A methionine on a helix, set among acidic side chains, is the most distinctive residue of this site on the bacterial nucleoid-associated protein GX138_07525. Nearby lie a glycine-rich loop and its flanking strands. The binder is an antibody Fv. All structures and binding changes described here are a computational model's predictions, not observations.

Target sequence: MRGGRNKGFPRSGGNNMQQLLKQAQKMQEQMQTDMVRLEEEMKVKTVEASVGGGAVTVVFNGQRELVDLQIQPEVIDPEDTEMLQDLLTAAINEGLRQAKEMYDQEMEKVSGSLKMPGGIF

Starting design: VH: QVQLVQSGAEVKKPGASVKVSCKASGYTFTDYNIGWFRQAPGQGLEWIGDINPGKGRTNYNEIFKGKATMTADTSTNTAYMELSSLRSEDTAVYYCSRTVKPYVSAYWGQGTLVTVSS VL: DIQMTQRPDSLSASVGDRVTMSCKSSQSPSQSLSLAKRATWYQQKPGQPPKLLIYWNSRRASGVPDRFSGSGSGTDFTFTISSLQPEDIATYYCQNSTLNTATFGQGTKVEIK

Structure prediction before any mutation:
């Protein structure tokens, strides 16, 4: 209700300043809550990378932890370790790249700005 | 003995879809990838993509993304490839294969002729 | 994108001749990408599906006669029939791959004189 304030001078700038500070505090608290939720979600959200037609598959969560690794028997060959090493390296690097991309996309939703760096950790 | 038997020839009109089947036998279906290939009349081979039937994982040649959809049914040991929005240039023989090494196709289906009349 | 250039497009030879064809990848294979340094060779006769002959440059598939051989170095791949037989009339395709892509050459048609 804003009535009756045309009778005299408006309220002092102190009331307006206090409302703005209270709003800013609420926004900060919401951002911290959203960040905690994001970090917990990133522990369970996953990305999958597969190379060599599925010969090697890796699964990373949004915290860039490897949560699953699958190797097809066809590339487990002691006489050709180079192929397995190449496929593993490629799959892991792609999985890490996708995990970072997922985290960055979800962080952008939380911050509503580009100021947030990729992951606090 | 490993065997891949594909569905029969299809005649389709432009804009239609077609679903080619590839029934596998003589091995554990989920242990090996199924690859899909196209060969237009008088032309060479093109790789469409592959599927891991055990996990359903697919990998597509970029030019076939949005055109081809690969699936597998482990209860019937059958792989499928669906082509959408057919055009006359999609007229080709389509093959399925089973790999033995990454991208190495050792066993092949007999082929399925898909004809798209414009 | 890998492009595979296969040569020749066709050739004609007599029974018993040594026949050679080649493929070249448009991409330089890196030391960390062994698939890109490897070619696979298929035979295809009219009205039939392809048949695997050689994989990964020089490994012969099961049941493939030893007159068929292959080699590769970097981006260059070679396939040889040491003594051409009448049953070898076919088109031969090379294939090269990256991590998630496979590409065929356009084929070499082999005929008997």
């Amino acid at each position: 209700m804003r009535g009756g304030r045309n009778k005299g001078f408006p309220r002092s700038g102190g009331n307006n300043m206090q409302q703005l500070l209270k709003q800013a505090q609420k926004m900060q608290e919401q951002m911290q809550t959203d960040m905690v939720r994001l970090e917990e979600e990133m522990k369970v959200k996953t990305v999958e990378a597969s190379v060599g037609g599925g010969a090697v598959t890796v699964v990373f969560n949004g915290q860039r932890e490897l949560v699953d690794l699958q190797i097809q028997p066809e590339v487990i060959d002691p006489e050709d370790t180079e192929m397995l090493q190449d496929l593993l390296t490629a799959a892991i690097n792609e999985g890490l790249r996708q995990a970072k991309e997922m985290y960055d996309q979800e962080m952008e939703k939380v911050s509503g700005s580009l100021k947030m760096p990729g992951g606090i950790f | 003995q490993v065997q891949l038997v594909q569905s029969g020839a299809e005649v389709k009109k432009p804009g239609a879809s077609v679903k080619v089947s590839c029934k596998a036998s003589g091995y554990t279906f989920t242990d090996y990838n199924i690859g899909w290939f196209r060969q237009a009349p008088g032309q060479g081979l093109e790789w469409i993509g592959d599927i891991n039937p055990g996990k359903g994982r697919t990998n597509y040649n970029e030019i076939f993304k949005g055109k081809a959809t690969m699936t597998a049914d482990t209860s019937t040991n059958t792989a499928y490839m669906e082509l959408s929005s057919l055009r006359s240039e999609d007229t080709a023989v389509y093959y399925c294969s089973r790999t033995v090494k990454p991208y190495v196709s050792a066993y092949w289906g007999q082929g399925t002729l898909v004809t798209v009349s414009s | 994108d890998i492009q595979m250039t296969q040569r020749p497009d066709s050739l004609s030879a007599s029974v018993g001749d040594r026949v050679t064809m080649s493929c070249k990848s448009s991409q330089s294979p890196s030391q960390s990408l062994s698939l890109a340094k490897r070619a696979t060779w298929y035979q295809q006769k009219p009205g039939q599906p392809p048949k695997l002959l050689i994989y990964w440059n020089s490994r012969r598939a099961s049941g493939v006669p030893d007159r068929f051989s292959g080699s590769g170095s970097g981006t260059d791949f070679t396939f040889t029939i040491s003594s051409l037989q009448p049953e070898d009339i076919a088109t031969y395709y090379c294939q090269n791959s990256t991590l998630n892509t496979a590409t065929f050459g356009q084929g070499t048609k082999v005929e008997i004189k």

Binder residues carry H: for the heavy chain or L: for the light chain, and are numbered sequentially along each. Residues without a prefix, such as that methionine, Met83, belong to the target. Each mutant is made from, and compared with, the best design so far.

## Mutant 1

Q: What does L:p.Leu35Ile do in CDR-L1?

A: The modelled interface holds steady. Isoleucine rests against Met83 as leucine did, so either branched hydrophobic side chain seems to suit this neighbor. The starting design is kept.

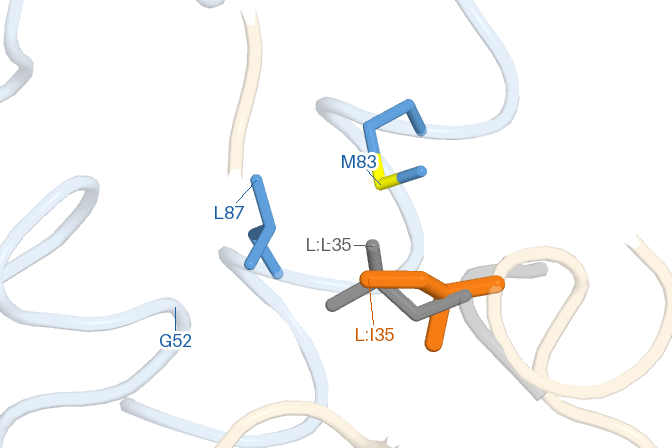
L:p.Leu35Ile near Gly52, Met83 and Leu87, with the old side chain gray, the new one orange and target residues blue. The close-ups each come from a single predicted structure, whose polar contacts are dashed; the text follows the consensus of the predictions, so the two can differ.

## Mutant 2

Q: What follows from H:p.Pro102Gln + L:p.Leu35Met + L:p.Arg59Tyr?

A: The modelled interface deteriorates sharply. Beforehand, H:Pro102 in CDR-H3 touches Gly52, Glu74 and Val75, L:Leu35 touches Met83, and L:Arg59 in CDR-L2 forms salt bridges with Asp77 and Asp80. The mutant cannot be placed reliably on the target, so its contacts are unknown. Losing the rigid proline may matter, but no substitution can be singled out, and none is kept.

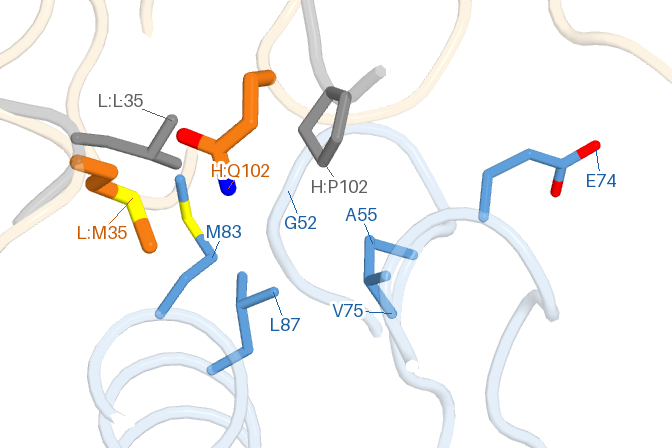
H:p.Pro102Gln and L:p.Leu35Met with Gly52, Ala55, Glu74, Val75, Met83 and Leu87.

## Mutant 3

Q: How does H:p.Arg57Ile fare in CDR-H2?

A: It improves the modelled interface. Arginine offers a salt bridge to Glu48, packing on Ser50 and Thr57, and a hydrogen bond to Thr57. Isoleucine simply lies against Glu48 and Ser50. Elsewhere, H:Lys55 loses its hydrogen bond to Gln70, while CDR-H1 gains contacts with Gln72 and Gly53. A compact side chain may let the heavy chain settle better beside this strand. This becomes the best design so far.

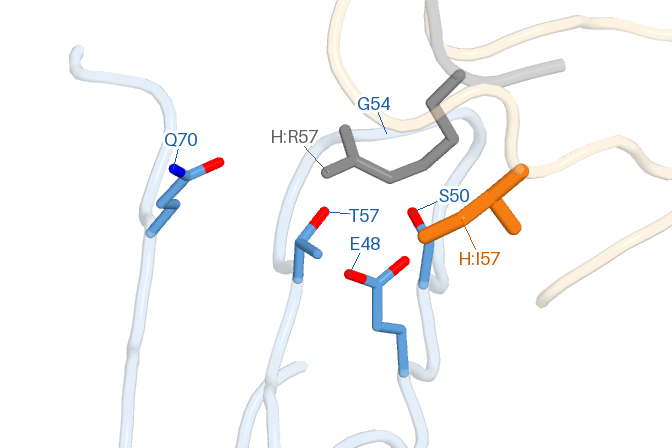
H:p.Arg57Ile beside Glu48, Ser50, Gly54, Thr57 and Gln70.

## Mutant 4

Q: What happens with L:p.Ser32Pro + L:p.Trp56Arg + L:p.Leu99Met?

A: The modelled interface is about the same. L:32 only grazes Asp86 either way. L:56 trades packing on Met83 for a salt bridge with Asp80 and a hydrogen bond to the Glu79 backbone. In CDR-L3, L:99 keeps its backbone bond to Gly52 but shifts from Val51 to Asp86, Leu87 and Ala90. More salt bridges appear elsewhere, yet the recent CDR-H1 contacts vanish, so gains and losses may cancel. Nothing carries forward.

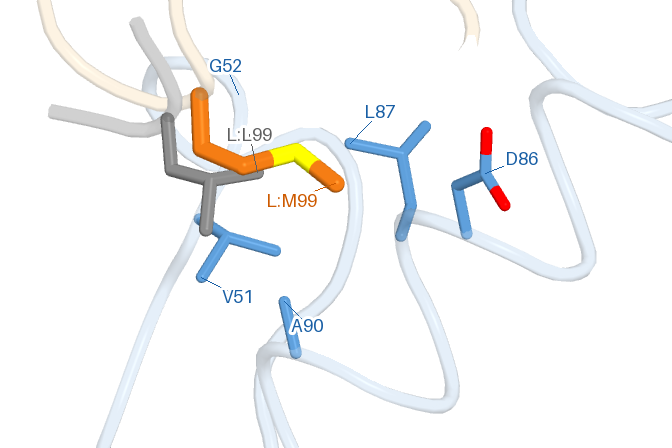
L:p.Leu99Met among Val51, Gly52, Asp86, Leu87 and Ala90.

## Mutant 5

Q: What is the effect of H:p.Asp31Ala + L:p.Leu33Tyr + L:p.Leu35Ile?

A: The modelled interface improves, and all three are kept. H:31 retains its backbone hydrogen bond to Gln72, and L:35 still meets Met83. At L:33, leucine touches Asp86, whereas the larger tyrosine ring also reaches Ala90. Broader coverage of the helix could help, as could removing a negative charge near an acidic target. The isoleucine made little difference alone in mutant 1, but the credit here cannot be divided.

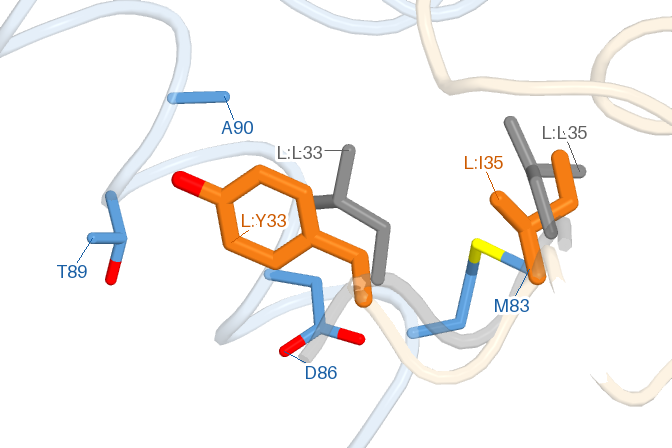
L:p.Leu33Tyr and L:p.Leu35Ile along Met83, Asp86, Thr89 and Ala90.

## Mutant 6

Q: What comes of H:p.Thr99Ile + H:p.Lys101Leu + L:p.Gln31Gly?

A: These substitutions improve the modelled interface. In CDR-H3, H:99 goes from no stable contact to packing against Gly53. H:101 exchanges a hydrogen bond to the Glu74 backbone for packing on Glu74 and Val75. L:31 has no lasting contact before or after. H:Lys55 and L:Arg59 also gain salt bridges, with Glu48 and Asp77 respectively. Hydrophobic side chains plausibly fit well over the exposed glycine and the valine, though none is tested alone. All three join the best design so far.

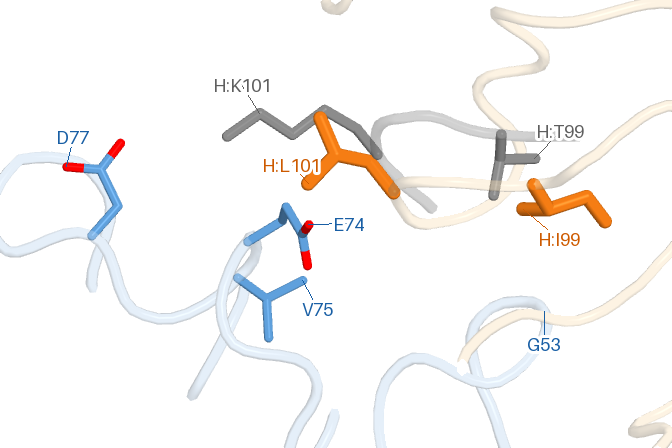
H:p.Lys101Leu and H:p.Thr99Ile near Gly53, Glu74, Val75 and Asp77.

## Mutant 7

Q: How does the design respond to H:p.Ala31Asp + L:p.Tyr33Leu + L:p.Arg59Asn?

A: The modelled interface shows no clear change. H:31 has no stable contact in either form, L:33 keeps Asp86 but loses Ala90, and L:59 gives up both salt bridges. The contacts do not explain why this costs so little. Since two substitutions from mutant 5 are reversed, neither looks indispensable in this setting. The mutant is set aside.

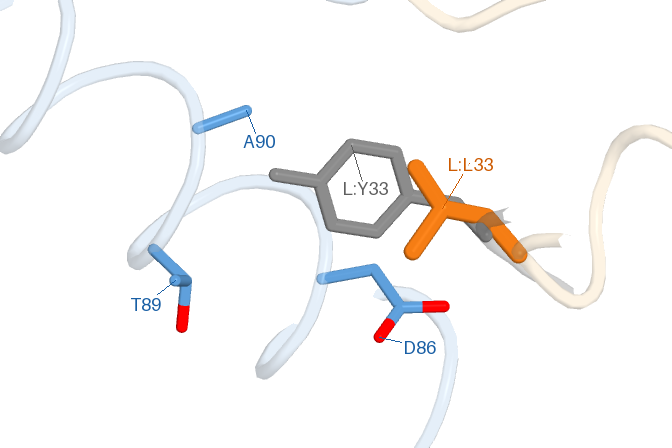
L:p.Tyr33Leu next to Asp86, Thr89 and Ala90.

## Mutant 8

Q: Where does H:p.Ile57Lys + L:p.Arg38Leu + L:p.Asn57Glu lead?

A: To a large deterioration of the modelled interface. H:57 swaps packing on Ser50 for a hydrogen bond to the Glu48 backbone. L:38, in CDR-L1, still touches Met83 but loses its salt bridge with Asp80. L:57 has no steady contact either way. Removing a positive charge and adding a negative one probably suits this acidic surface poorly, and lysine may undo the benefit of isoleucine at H:57. None is retained.

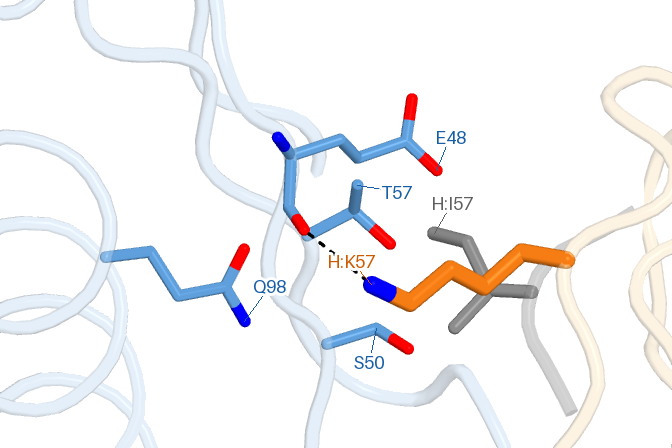
H:p.Ile57Lys with Glu48, Ser50, Thr57 and Gln98.

## Mutant 9

Q: What about H:p.Tyr32His + L:p.Arg59Met + L:p.Asn100Ser?

A: The modelled interface stays level. In CDR-H1, tyrosine lies against Gln72 and Glu74 and hydrogen-bonds to the latter, while histidine both packs and bonds with Gln72 alone. L:59 again loses its salt bridges, and L:100 loses only faint contact with Ser50, Val51 and Gly52. These positions appear tolerant, and the best design so far stands.

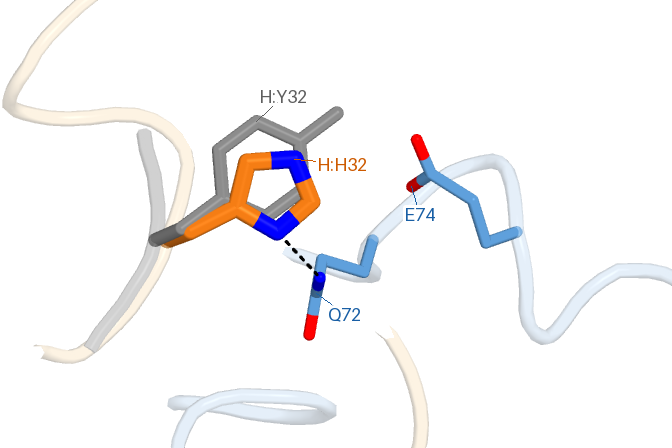
H:p.Tyr32His beside Gln72 and Glu74.

## Mutant 10

Q: What results from H:p.Tyr103Leu + L:p.Arg38Lys + L:p.Leu99Tyr?

A: The modelled interface deteriorates severely, and the mutant is dropped. H:103 loses Gly53, though it still touches Gly52 and adds a backbone bond there. Lysine at L:38 preserves the Asp80 salt bridge and Met83 contact. L:99 keeps its Gly52 bond but moves from Asp86 and Leu87 to Val51 and Ala90, and H:Pro102 leaves Met83. Exchanging ring and branched side chains around the glycine loop may spoil the fit, although the lysine cannot be cleared.

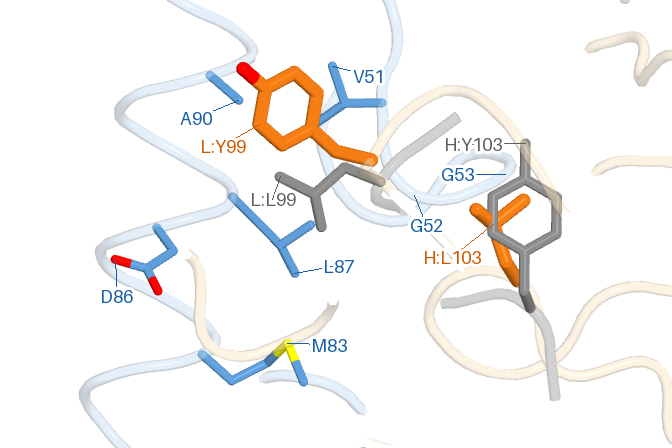
L:p.Leu99Tyr and H:p.Tyr103Leu around Val51, Gly52, Gly53, Met83, Asp86, Leu87 and Ala90.

## Mutant 11

Q: What does L:p.Ile35Pro change?

A: The modelled interface deteriorates. Proline still touches Met83, but L:Tyr33 moves from Asp86 to Leu87, and H:Pro102 loses Gly52 and Met83. New backbone bonds from CDR-H3 evidently do not compensate. Proline's constrained backbone may reshape CDR-L1 in a way that leucine and isoleucine do not. Isoleucine stays.

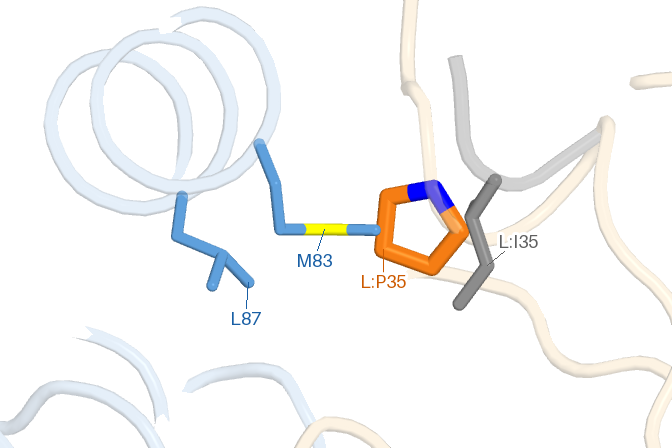
L:p.Ile35Pro near Met83 and Leu87.

## Mutant 12

Q: How does H:p.Tyr32Asn compare?

A: It leaves the modelled interface much as it was. The small asparagine merely brushes Gln72 and Glu74, losing tyrosine's packing and hydrogen bond, while the H:Ala31 backbone bonds to Gln72. As mutant 9 suggests, tyrosine seems optional here, though it remains in the design.

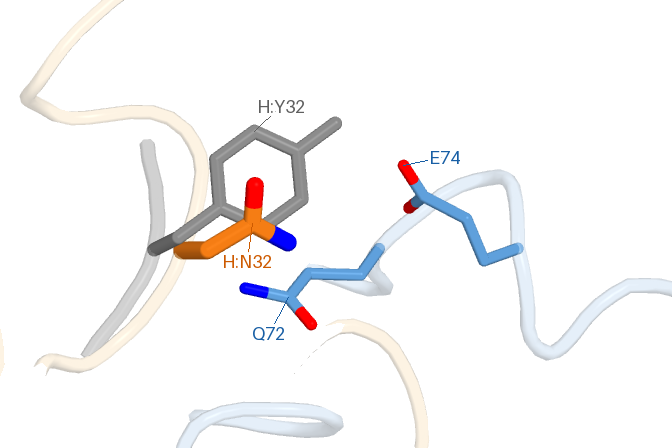
H:p.Tyr32Asn with Gln72 and Glu74.

## Mutant 13

Q: What is the result of L:p.Arg59Lys?

A: The modelled interface is essentially unchanged. Lysine keeps the charge but holds neither salt bridge with Asp77 or Asp80. Together with mutants 7 and 9, this suggests those bridges add little, perhaps because water competes for them. Arginine is retained.

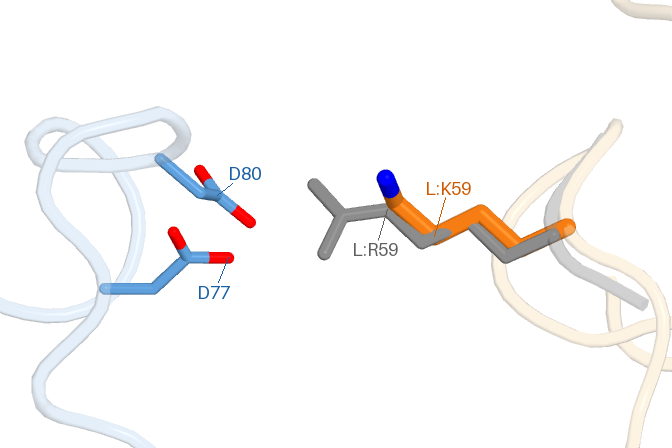
L:p.Arg59Lys near Asp77 and Asp80.

## Mutant 14

Q: What does H:p.Ile99Leu + H:p.Leu101Glu + L:p.Arg38Thr produce?

A: A steep deterioration in the modelled interface. H:99 now only skims Gly53 and Gln72. Glutamate at H:101 gains a backbone bond to Gln72 but loses Val75 and sits against the like-charged Glu74. L:38 loses the Asp80 bridge and most of its contact with Met83. Charge repulsion and thinner packing are both plausible causes, and all three substitutions are discarded.

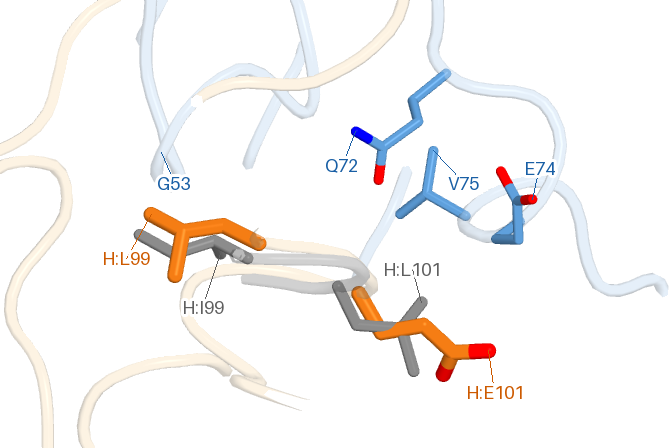
H:p.Leu101Glu and H:p.Ile99Leu among Gly53, Gln72, Glu74 and Val75.

## Mutant 15

Q: How does L:p.Ser34Lys play out in CDR-L1?

A: The modelled interface deteriorates greatly. Lysine forms salt bridges with Asp80 and Glu82 and keeps the backbone bond to Asp86, but serine's side-chain hydrogen bond to Asp86 disappears. L:Arg59 also loses Asp80, and L:Leu99 loses Asp86. A small hydroxyl group apparently fits this spot better than a long charged chain, so serine stays.

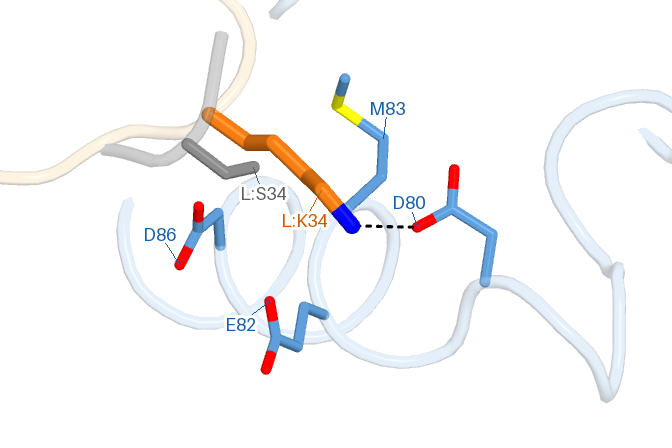
L:p.Ser34Lys beside Asp80, Glu82, Met83 and Asp86.

## What the target wants

The best design overall is mutant 6, carrying H:p.Asp31Ala + H:p.Arg57Ile + H:p.Thr99Ile + H:p.Lys101Leu + L:p.Gln31Gly + L:p.Leu33Tyr + L:p.Leu35Ile. Its modelled interface is greatly improved over the start, though predicted with only moderate confidence.

Final design: VH: QVQLVQSGAEVKKPGASVKVSCKASGYTFTAYNIGWFRQAPGQGLEWIGDINPGKGITNYNEIFKGKATMTADTSTNTAYMELSSLRSEDTAVYYCSRIVLPYVSAYWGQGTLVTVSS VL: DIQMTQRPDSLSASVGDRVTMSCKSSQSPSGSYSIAKRATWYQQKPGQPPKLLIYWNSRRASGVPDRFSGSGSGTDFTFTISSLQPEDIATYYCQNSTLNTATFGQGTKVEIK

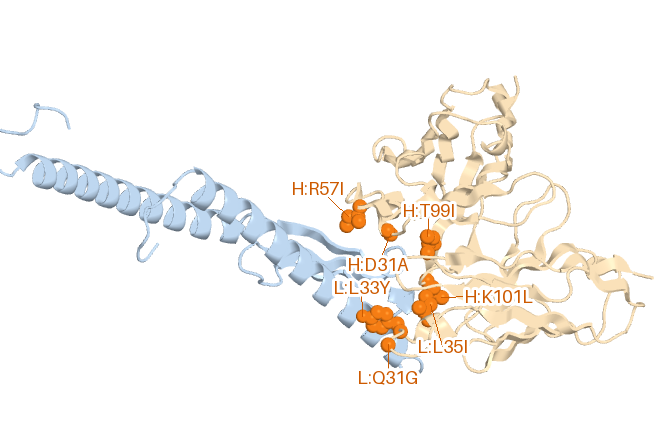
The final complex, with the target pale blue, the binder pale orange and side chains that differ from the start as orange spheres.

The predictions favor close, largely hydrophobic packing despite the target's many acidic residues. The clearest single-substitution preferences are isoleucine at H:57 against Ser50, leucine or isoleucine at L:35 against Met83, and serine at L:34 bonding to Asp86.

Combined substitutions give less certain support to H:Ile99 and H:Tyr103 on the glycine loop, H:Leu101 on Glu74 and Val75, and H:Pro102 and L:Leu99 spanning loop and helix. L:Arg38, which meets Asp80 and Met83, also looks worth keeping: every mutant replacing it fares much worse, although each carries other changes. H:32 and L:59 are more forgiving.

The predictions argue against proline at L:35, lysine at L:34 and, more tentatively, long basic side chains at H:57 or new negative charges facing the acidic patches. They do not favor adding salt bridges at the expense of a close fit.